The target was methylated-DNA--[protein]-cysteine S-methyltransferase, a DNA repair protein, with this sequence: MPVAIFQKAVWEATKQVPRGKVTTYAAIAKFIGRPRAARAVGNALNKNPYSPKVPCHRVVKSNGSLGGFAGGARKKKQFLEREGVKIRNNKVIDFGEKILNII

The binder was a nanobody, which started out as: DVQLVESGGGLVQPGGSLRLSCAASGFTFDDYIMGWFRQAPGKEREFIGSISSLGGRPFYAVSEKGRFTISRDNSKNTLYLQMNSLRPEDTAVYYCAAHDLSSDIWDFEYWGQGTLVTVSS

Computed backbone of the complex, before any changes:
């Protein structure tokens, strides 16, 4: 089945995020040249037919809160914590150290 | 067999520049996301940045503050790291790594042996 160019761009960018790090929906949107499309990025990740091949759990909100996940918030927390990204009160601990940037 | 071989490390003075290369063989280079990591003495391995199989703009760790540039040349199966404005805290072994786009593994699975960069006066 053909995958929309936008969805493919979102998934390829997400695969660049290594274990132990996170990025944000807004940063992915900016990275793929669609800076106003953060909500659409979230929709593409939540509708990912290729899970678990795309590490959607590594994409969080700009304020450090987890956001949604197709397998539920509990599973997202578990995947992040297994990768060394600690979560408290639905937020990434040491967010400034765990977040990636686009330059 | 998959092989990644870093080169270009050495001793450099603070403020200097250095370009690292990673020669890849044993796999279809164009199908891999490539990354640079480093490990300073007594510290955990640190992500520097990664670049898509298609090229384009890399992701970087926030700590790099724009001093490093990642590029790749798929015609030469080579990944590069240009390092500018080097500081003593950049002293580390630098590693090239590869992540297969088709893999169900959510991590870099192939690694080079590393090249030592020493920044010292």
């Amino acid at each position: 089945m053909p995958v929309a160019i936008f969805q493919k761009a979102v998934w390829e960018a997400t695969k660049q995020v290594p274990r132990g790090k996170v990025t944000t929906y807004a940063a992915i949107a900016k990275f793929i040249g669609r800076p106003r499309a953060a909500r659409a990025v979230g929709n593409a990740l939540n509708k990912n037919p290729y899970s678990p091949k795309v590490p959607c759990h590594r994409v969080v909100k700009s304020n450090g809160s987890l956001g949604g996940f197709a397998g539920g918030a509990r599973k997202k927390k578990q995947f992040l914590e297994r990768e060394g990204v600690k979560i408290r009160n639905n937020k990434v601990i040491d967010f400034g150290e765990k977040i990636l940037n686009i330059i | 067999d998959v092989q990644l071989v870093e080169s270009g490390g050495g001793l450099v003075q603070p403020g200097g520049s250095l370009r690292l290369s990673c020669a890849a063989s044993g796999f279809t280079f164009d199908d891999y996301i490539m990354g640079w990591f480093r490990q300073a003495p007594g510290k955990e391995r640190e992500f520097i940045g990664s670049i898509s199989s298609l090229g384009g703009r890399p992701f970087y760790a926030v700590s790099e503050k724009g001093r490093f540039t990642i590029s790749r040349d798929n015609s030469k199966n080579t990944l590069y790291l240009q390092m500018n404005s080097l500081r003593p805290e950049d002293t580390a072994v630098y590693y090239c790594a590869a992540h297969d786009l088709s893999s169900d593994i959510w991590d870099f699975e192939y690694w080079g042996q590393g090249t030592l960069v020493t920044v010292s006066s």

Let's begin with the site, numbering each chain sequentially rather than by an antibody scheme. On one side, the binder's CDR1, CDR2 and nearby framework covered a patch around target Gln16, Phe31 and the C-terminal tail. On the other, CDR3 reached target Arg19 and the stretch from Pro52 to Arg58.

All structures and binding outcomes here were computational predictions, not measurements, so experiments might tell a different story. Each variant was made from, and compared with, the best design up to that point, which we'll call the reference.

## Variant 1: I51W and F59Y

Together, I51W and F59Y in CDR2 ranked worse than the starting design. Binder Ile51 had only grazed target Gln16, while Phe59 had rested against the target's Gln16, Val17, Phe31 and Ile102. The variant could not be placed reliably, and neither mutation could be blamed individually.

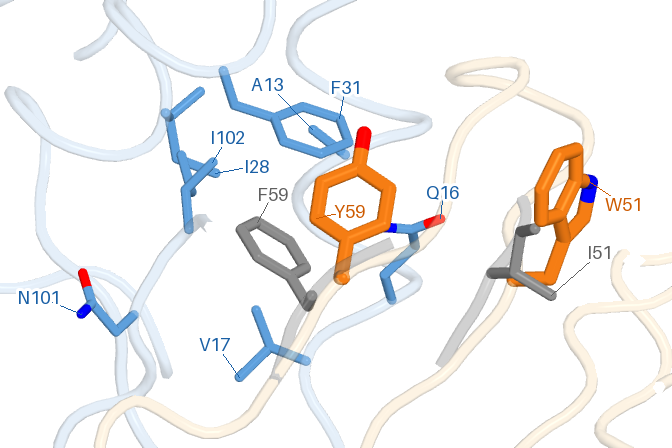
I51W and F59Y are overlaid on the earlier design's pose near target Gln16, Val17 and Phe31, with old side chains gray, new ones orange and target residues blue. In every panel, a dashed line is a polar contact in that particular model; the text follows the consensus of the predictions, so the two can differ.

## Variant 2: F59H

With F59H, predicted binding was much weaker. No dependable pose emerged, but histidine is more polar than phenylalanine and probably suited the greasy surface of target Val17, Phe31 and Ile102 less well.

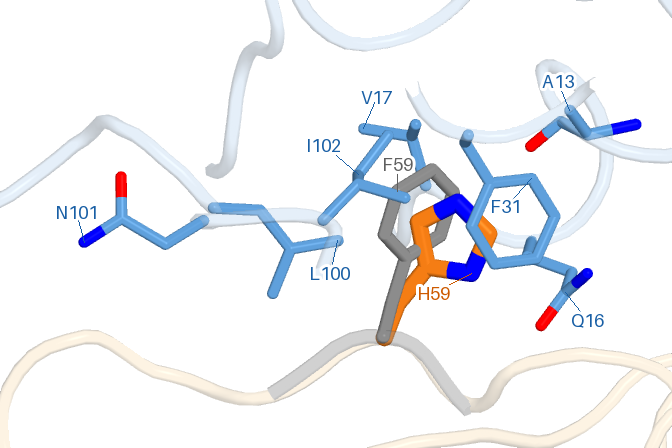
F59H is shown among target Gln16, Val17, Phe31 and Ile102.

## Variant 3: S103Q

S103Q, in CDR3, was predicted to be strongly deleterious. The serine had made only glancing contact with target Lys53, and the variant's placement was uncertain. A longer side chain may have been hard to accommodate, though the contacts did not establish that.

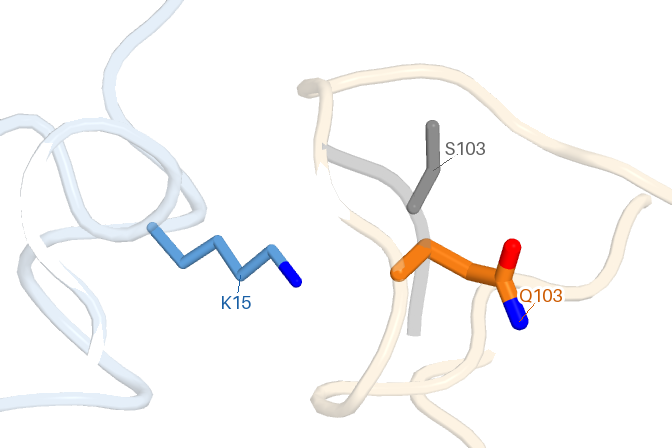
S103Q appears beside target Lys15.

## Variant 4: P58A

The CDR2 mutation P58A ranked better and became the reference. Proline had just brushed target Phe31; alanine also lightly touched Gln16 and the target's tail. Elsewhere, binder Ser50 gained packing and a backbone hydrogen bond with target Gln16, and binder Ile33 reached target Glu12. Removing proline's rigid ring may have let the loop settle.

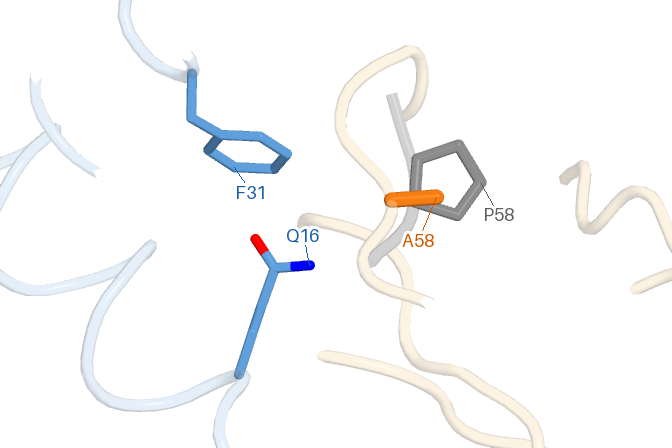
P58A is shown with target Gln16 and Phe31.

## Variant 5: I33H

In CDR1, I33H made predicted binding much weaker. Isoleucine had lain against target Glu12, Lys15 and Gln16, whereas histidine kept only the latter two. Binder Ser50 and Ser53 also lost backbone hydrogen bonds to that helix. Even polar residues have nonpolar carbon stems, which likely favored an aliphatic partner here.

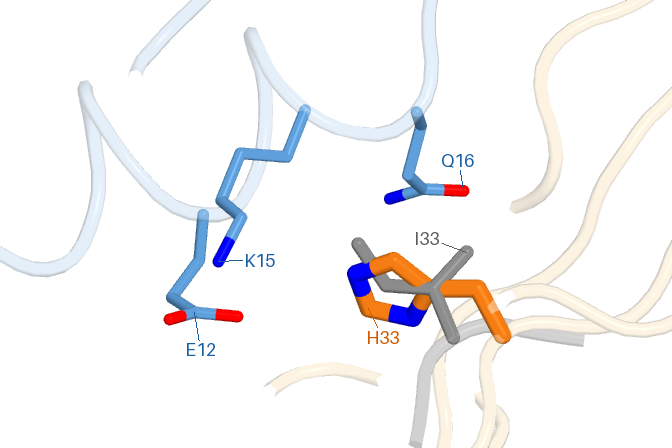
I33H faces target Glu12, Lys15 and Gln16.

## Variant 6: R57G and F108Y

Pairing R57G in CDR2 with F108Y in CDR3 ranked far worse. Glycine gave up most of arginine's contact with target Phe31, while binder position 108 traded a faint touch on target Pro18 for one on Gln16. The recent gains at binder Ile33 and Ser50 vanished too. Losing the arginine was a plausible cause, but neither mutation was tested alone.

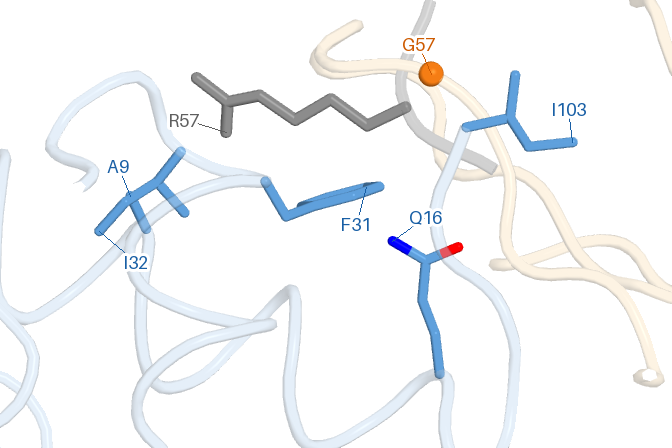
R57G is shown near target Gln16, Phe31 and Ile32.

## Variant 7: I105S

I105S, in CDR3, was predicted to be strongly beneficial and joined P58A in the reference. Isoleucine had had no consistent target contact, and serine only skimmed target Lys15 and Lys53. The neighbors changed more: binder His99 gained a hydrogen bond to target Lys15, while binder Leu101 and Ser103 lost theirs, and binder Trp106 picked up target Val54. Perhaps shedding an idle hydrophobic group let the loop sit more favorably.

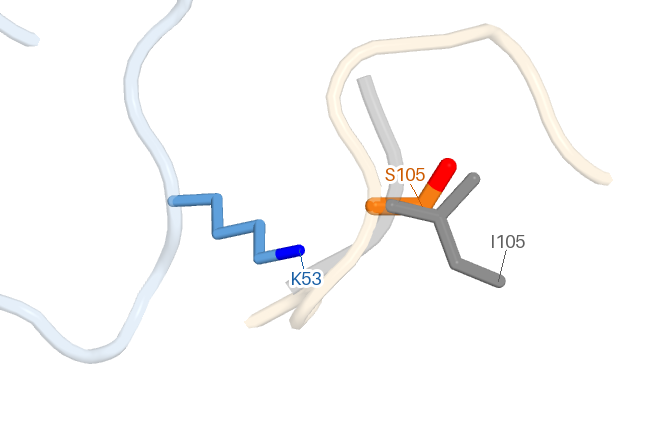
I105S appears next to target Lys53.

## Variant 8: R57K

R57K was predicted to be neutral and was not kept. Like arginine, lysine leaned on target Phe31 and hydrogen-bonded to its backbone, although contact with target Ile32 disappeared. Either long, basic side chain seemed adequate.

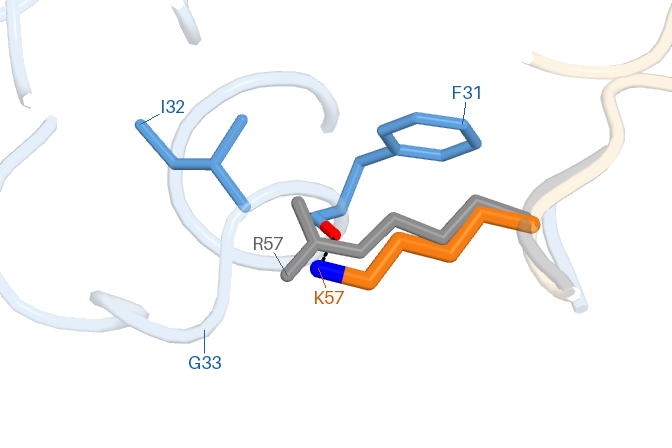
R57K is shown with target Phe31, Ile32 and Gly33.

## Variant 9: S105Q

After S105Q, predicted binding was about the same, so serine stayed. Glutamine made similarly faint contact with target Lys15 and Lys53. Hydrogen bonds from binder His99 to target Lys15 and from binder Trp106 to target Arg58 disappeared without evident cost, suggesting that the His99 bond alone had not explained the gain from I105S.

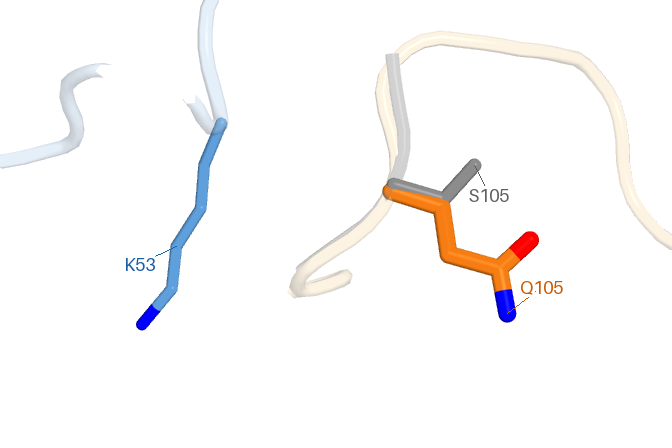
S105Q is drawn alongside target Lys53.

## Variant 10: A58P

Restoring proline with A58P ranked worse. By now, binder Ala58 had formed a backbone-to-backbone hydrogen bond with target Ile103. Proline, which has no amide hydrogen, lost that bond, and binder Arg57 lost its bond to target Phe31. This position appeared to matter mainly through its main chain.

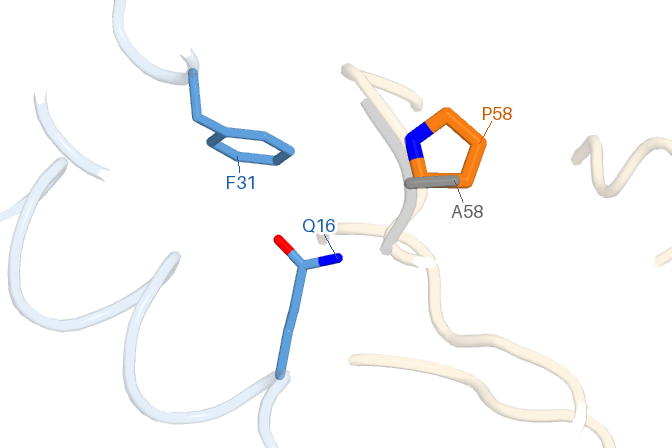
A58P is shown near target Gln16 and Phe31.

## Variant 11: S103D

Predicted binding was weaker with S103D. Serine's main-chain hydrogen bond to target Lys53 gave way to one with target Lys15, and binder His99 lost its own bond to Lys15. Nearby lysines were not enough to make an acid favorable, possibly because it disturbed the loop's fit.

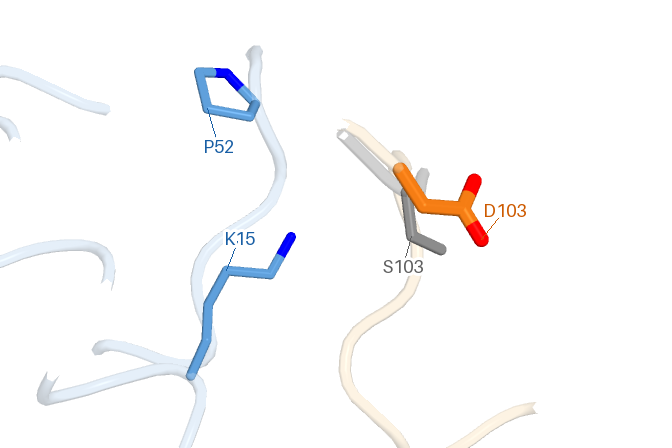
S103D appears with target Lys15 and Pro52.

## Variant 12: D107Y

D107Y, in CDR3, ranked far worse. The aspartate had formed salt bridges with target Arg19 and Arg58, despite lying near the target's negatively charged Glu83. With tyrosine, no reliable complex was predicted, most likely because that charge pairing was gone.

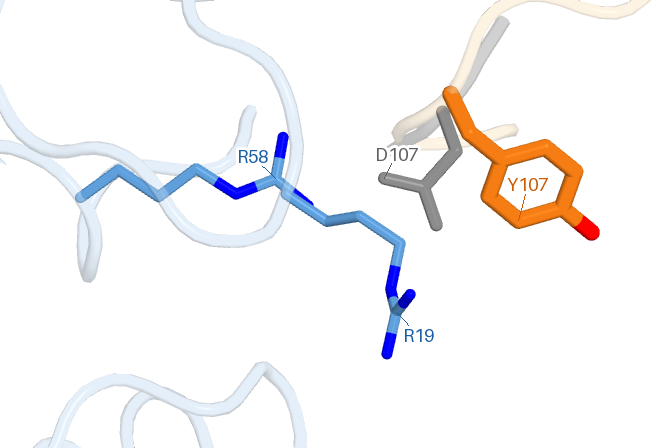
D107Y is shown with target Arg19 and Arg58.

## Variant 13: I33F and S103Y

The combination of I33F and S103Y was predicted to be strongly deleterious. Binder Ile33 had fitted against the helix bearing target Gln16, and binder Ser103 had bonded to the backbone of target Lys53. A ring could have crowded either spot, but the pose was uncertain and the two effects could not be separated.

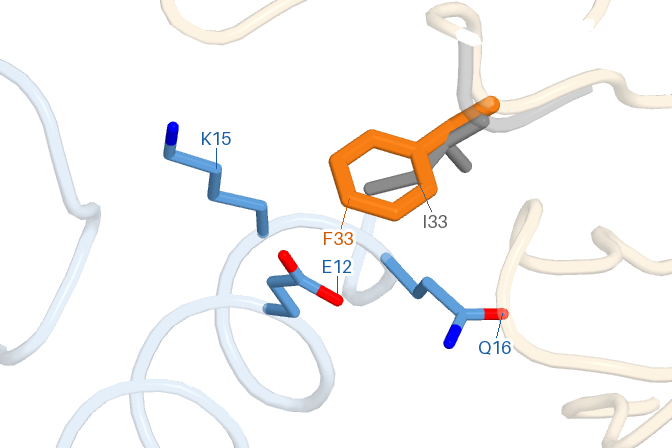
I33F is drawn against target Glu12, Lys15 and Gln16.

## Variant 14: F59T

F59T left predicted binding much weaker. Phenylalanine had spanned target Gln16, Phe31, Leu100 and Ile102, but threonine reached only Leu100. Next door, binder Ala58 lost its bond to target Ile103. Threonine was apparently too small to fill this hollow.

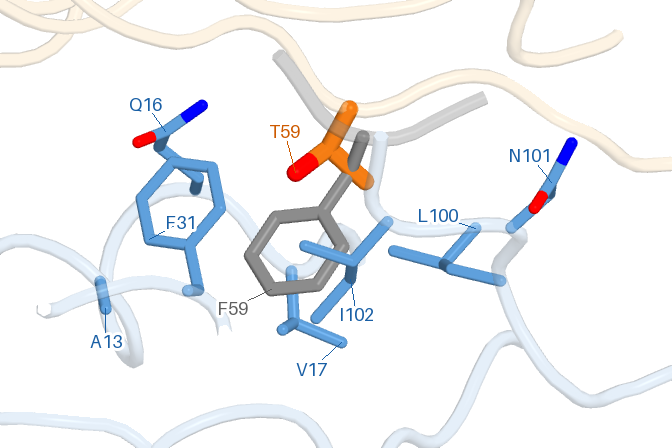
F59T is shown among target Gln16, Phe31, Leu100 and Ile102.

## Variant 15: R57M and W106T

The variant carrying R57M and W106T ranked worse. Methionine still touched target Phe31 and made contacts with Ala13 and Gln16, but lost the hydrogen bond to Phe31. In CDR3, threonine kept target Lys53 and Pro55 and added a hydrogen bond to Arg58, yet gave up tryptophan's contacts with target Val54, His57 and Phe79. That smaller footprint may have hurt, although either mutation could have contributed.

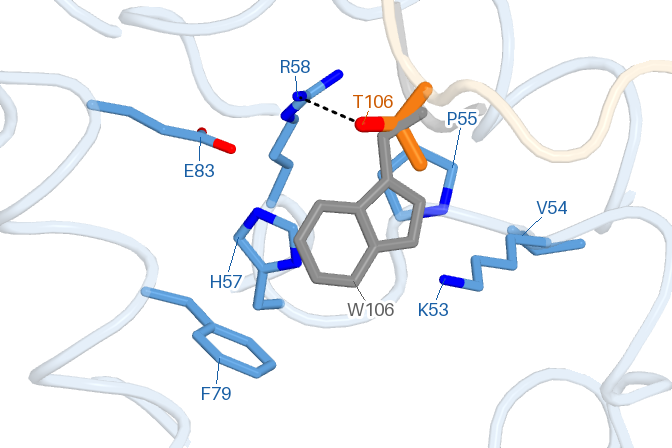
W106T appears with target Lys53, Val54, Pro55, His57, Arg58 and Phe79.

## Variant 16: A58P and S105T

With A58P and S105T together, predicted binding was much weaker. Proline again removed the backbone bond to target Ile103, while threonine scarcely reached target Lys53. The drop exceeded that for A58P alone, hinting that binder position 105 disfavored the beta-branching shared by threonine and isoleucine. The contacts themselves did not explain the extra loss.

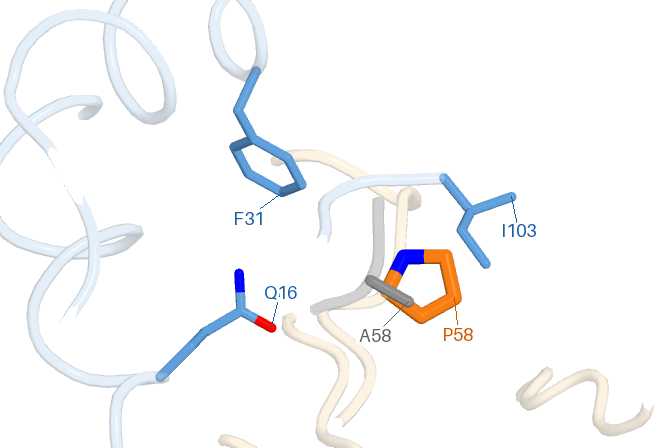
A58P is drawn with target Gln16, Phe31 and Ile103.

## Variant 17: D104Y

D104Y, in CDR3, ranked about level with the reference and was not carried forward. Aspartate had hydrogen-bonded to target Ser51, and tyrosine rested against it instead, seemingly an even trade.

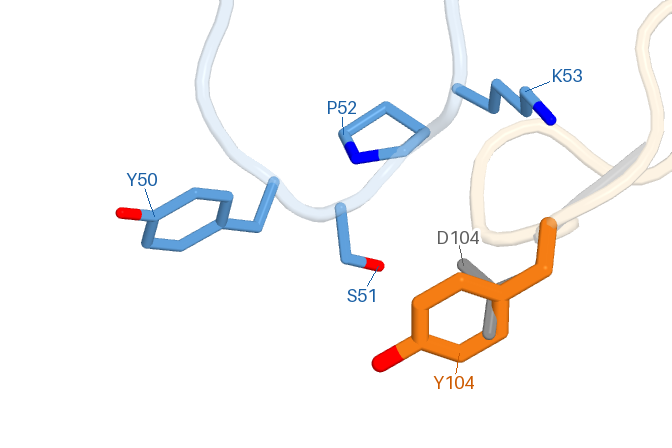
D104Y is shown beside target Tyr50, Ser51, Pro52 and Lys53.

## Variant 18: F59Y and S103G

F59Y with S103G was predicted to be beneficial, and both entered the reference. Tyrosine kept phenylalanine's contacts, added target Ala13, Val17 and Thr23, and hydrogen-bonded to Thr23 and the Ala13 backbone. Glycine preserved the main-chain bond to target Lys53, although binder His99 lost its bond to target Lys15.

A ring that kept its packing while finding partners for a hydroxyl offered an attractive explanation, but glycine may also have contributed. F59Y had ranked worse alongside I51W, so its partner mutation or the surrounding sequence evidently mattered.

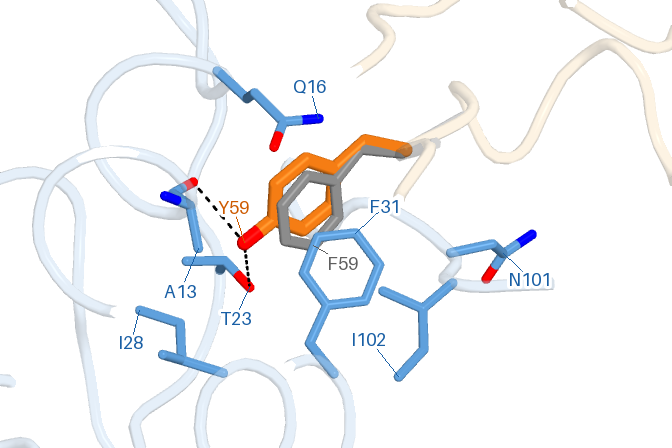
F59Y appears among target Ala13, Gln16, Thr23, Phe31 and Ile102.

## Variant 19: S50D

S50D, in CDR2, ranked far worse. Serine had nestled against target Gln16 and hydrogen-bonded to its backbone, whereas the variant had no trustworthy pose. Aspartate is larger, charged and normally unable to donate a side-chain hydrogen bond, so it probably fitted this close contact poorly.

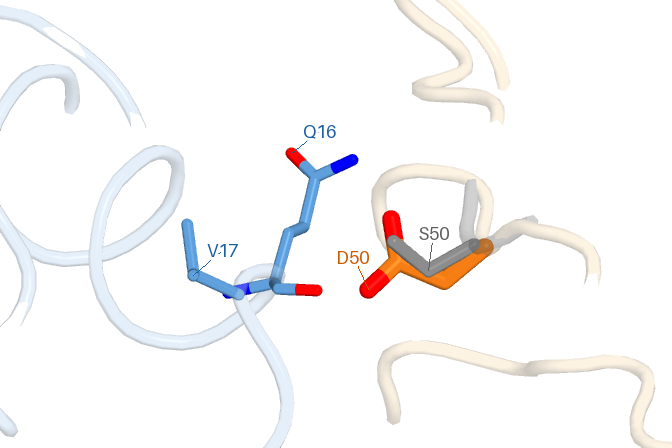
S50D is overlaid on the earlier design's pose beside target Gln16 and Val17.

## The resulting design

The best design carried P58A, F59Y, S103G and I105S. It ranked far better than the start and had a confidently predicted interface. Its sequence was: DVQLVESGGGLVQPGGSLRLSCAASGFTFDDYIMGWFRQAPGKEREFIGSISSLGGRAYYAVSEKGRFTISRDNSKNTLYLQMNSLRPEDTAVYYCAAHDLSGDSWDFEYWGQGTLVTVSS

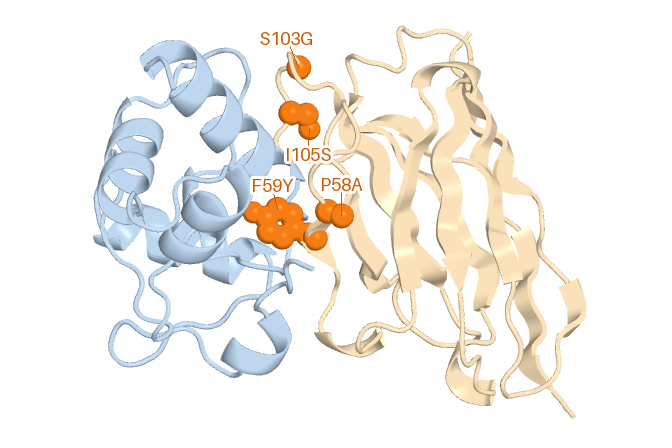
The whole complex is shown with the target pale blue, the binder pale orange and the side chains that differ from the start as orange spheres.

So what did this target want from a binder? Around target Gln16 and Phe31, the predictions favored an aliphatic residue at binder position 33, a small hydrogen-bond donor at 50, and a long side chain such as arginine or lysine at 57. They preferred alanine to proline at 58, and a large aromatic ring at 59, where the best design's tyrosine both packed and hydrogen-bonded.

In CDR3, they favored keeping Asp107 opposite target Arg19 and Arg58 and, less certainly, the broad ring of binder Trp106. Serine or glycine suited position 103, serine or glutamine suited 105, and 104 accepted either aspartate or tyrosine.

The changes to avoid, by these predictions, were histidine at binder position 33, aspartate at 50, proline at 58, histidine or threonine at 59, larger side chains at 103, possibly beta-branching at 105, and exchanging the acid at 107 for a bulky neutral ring.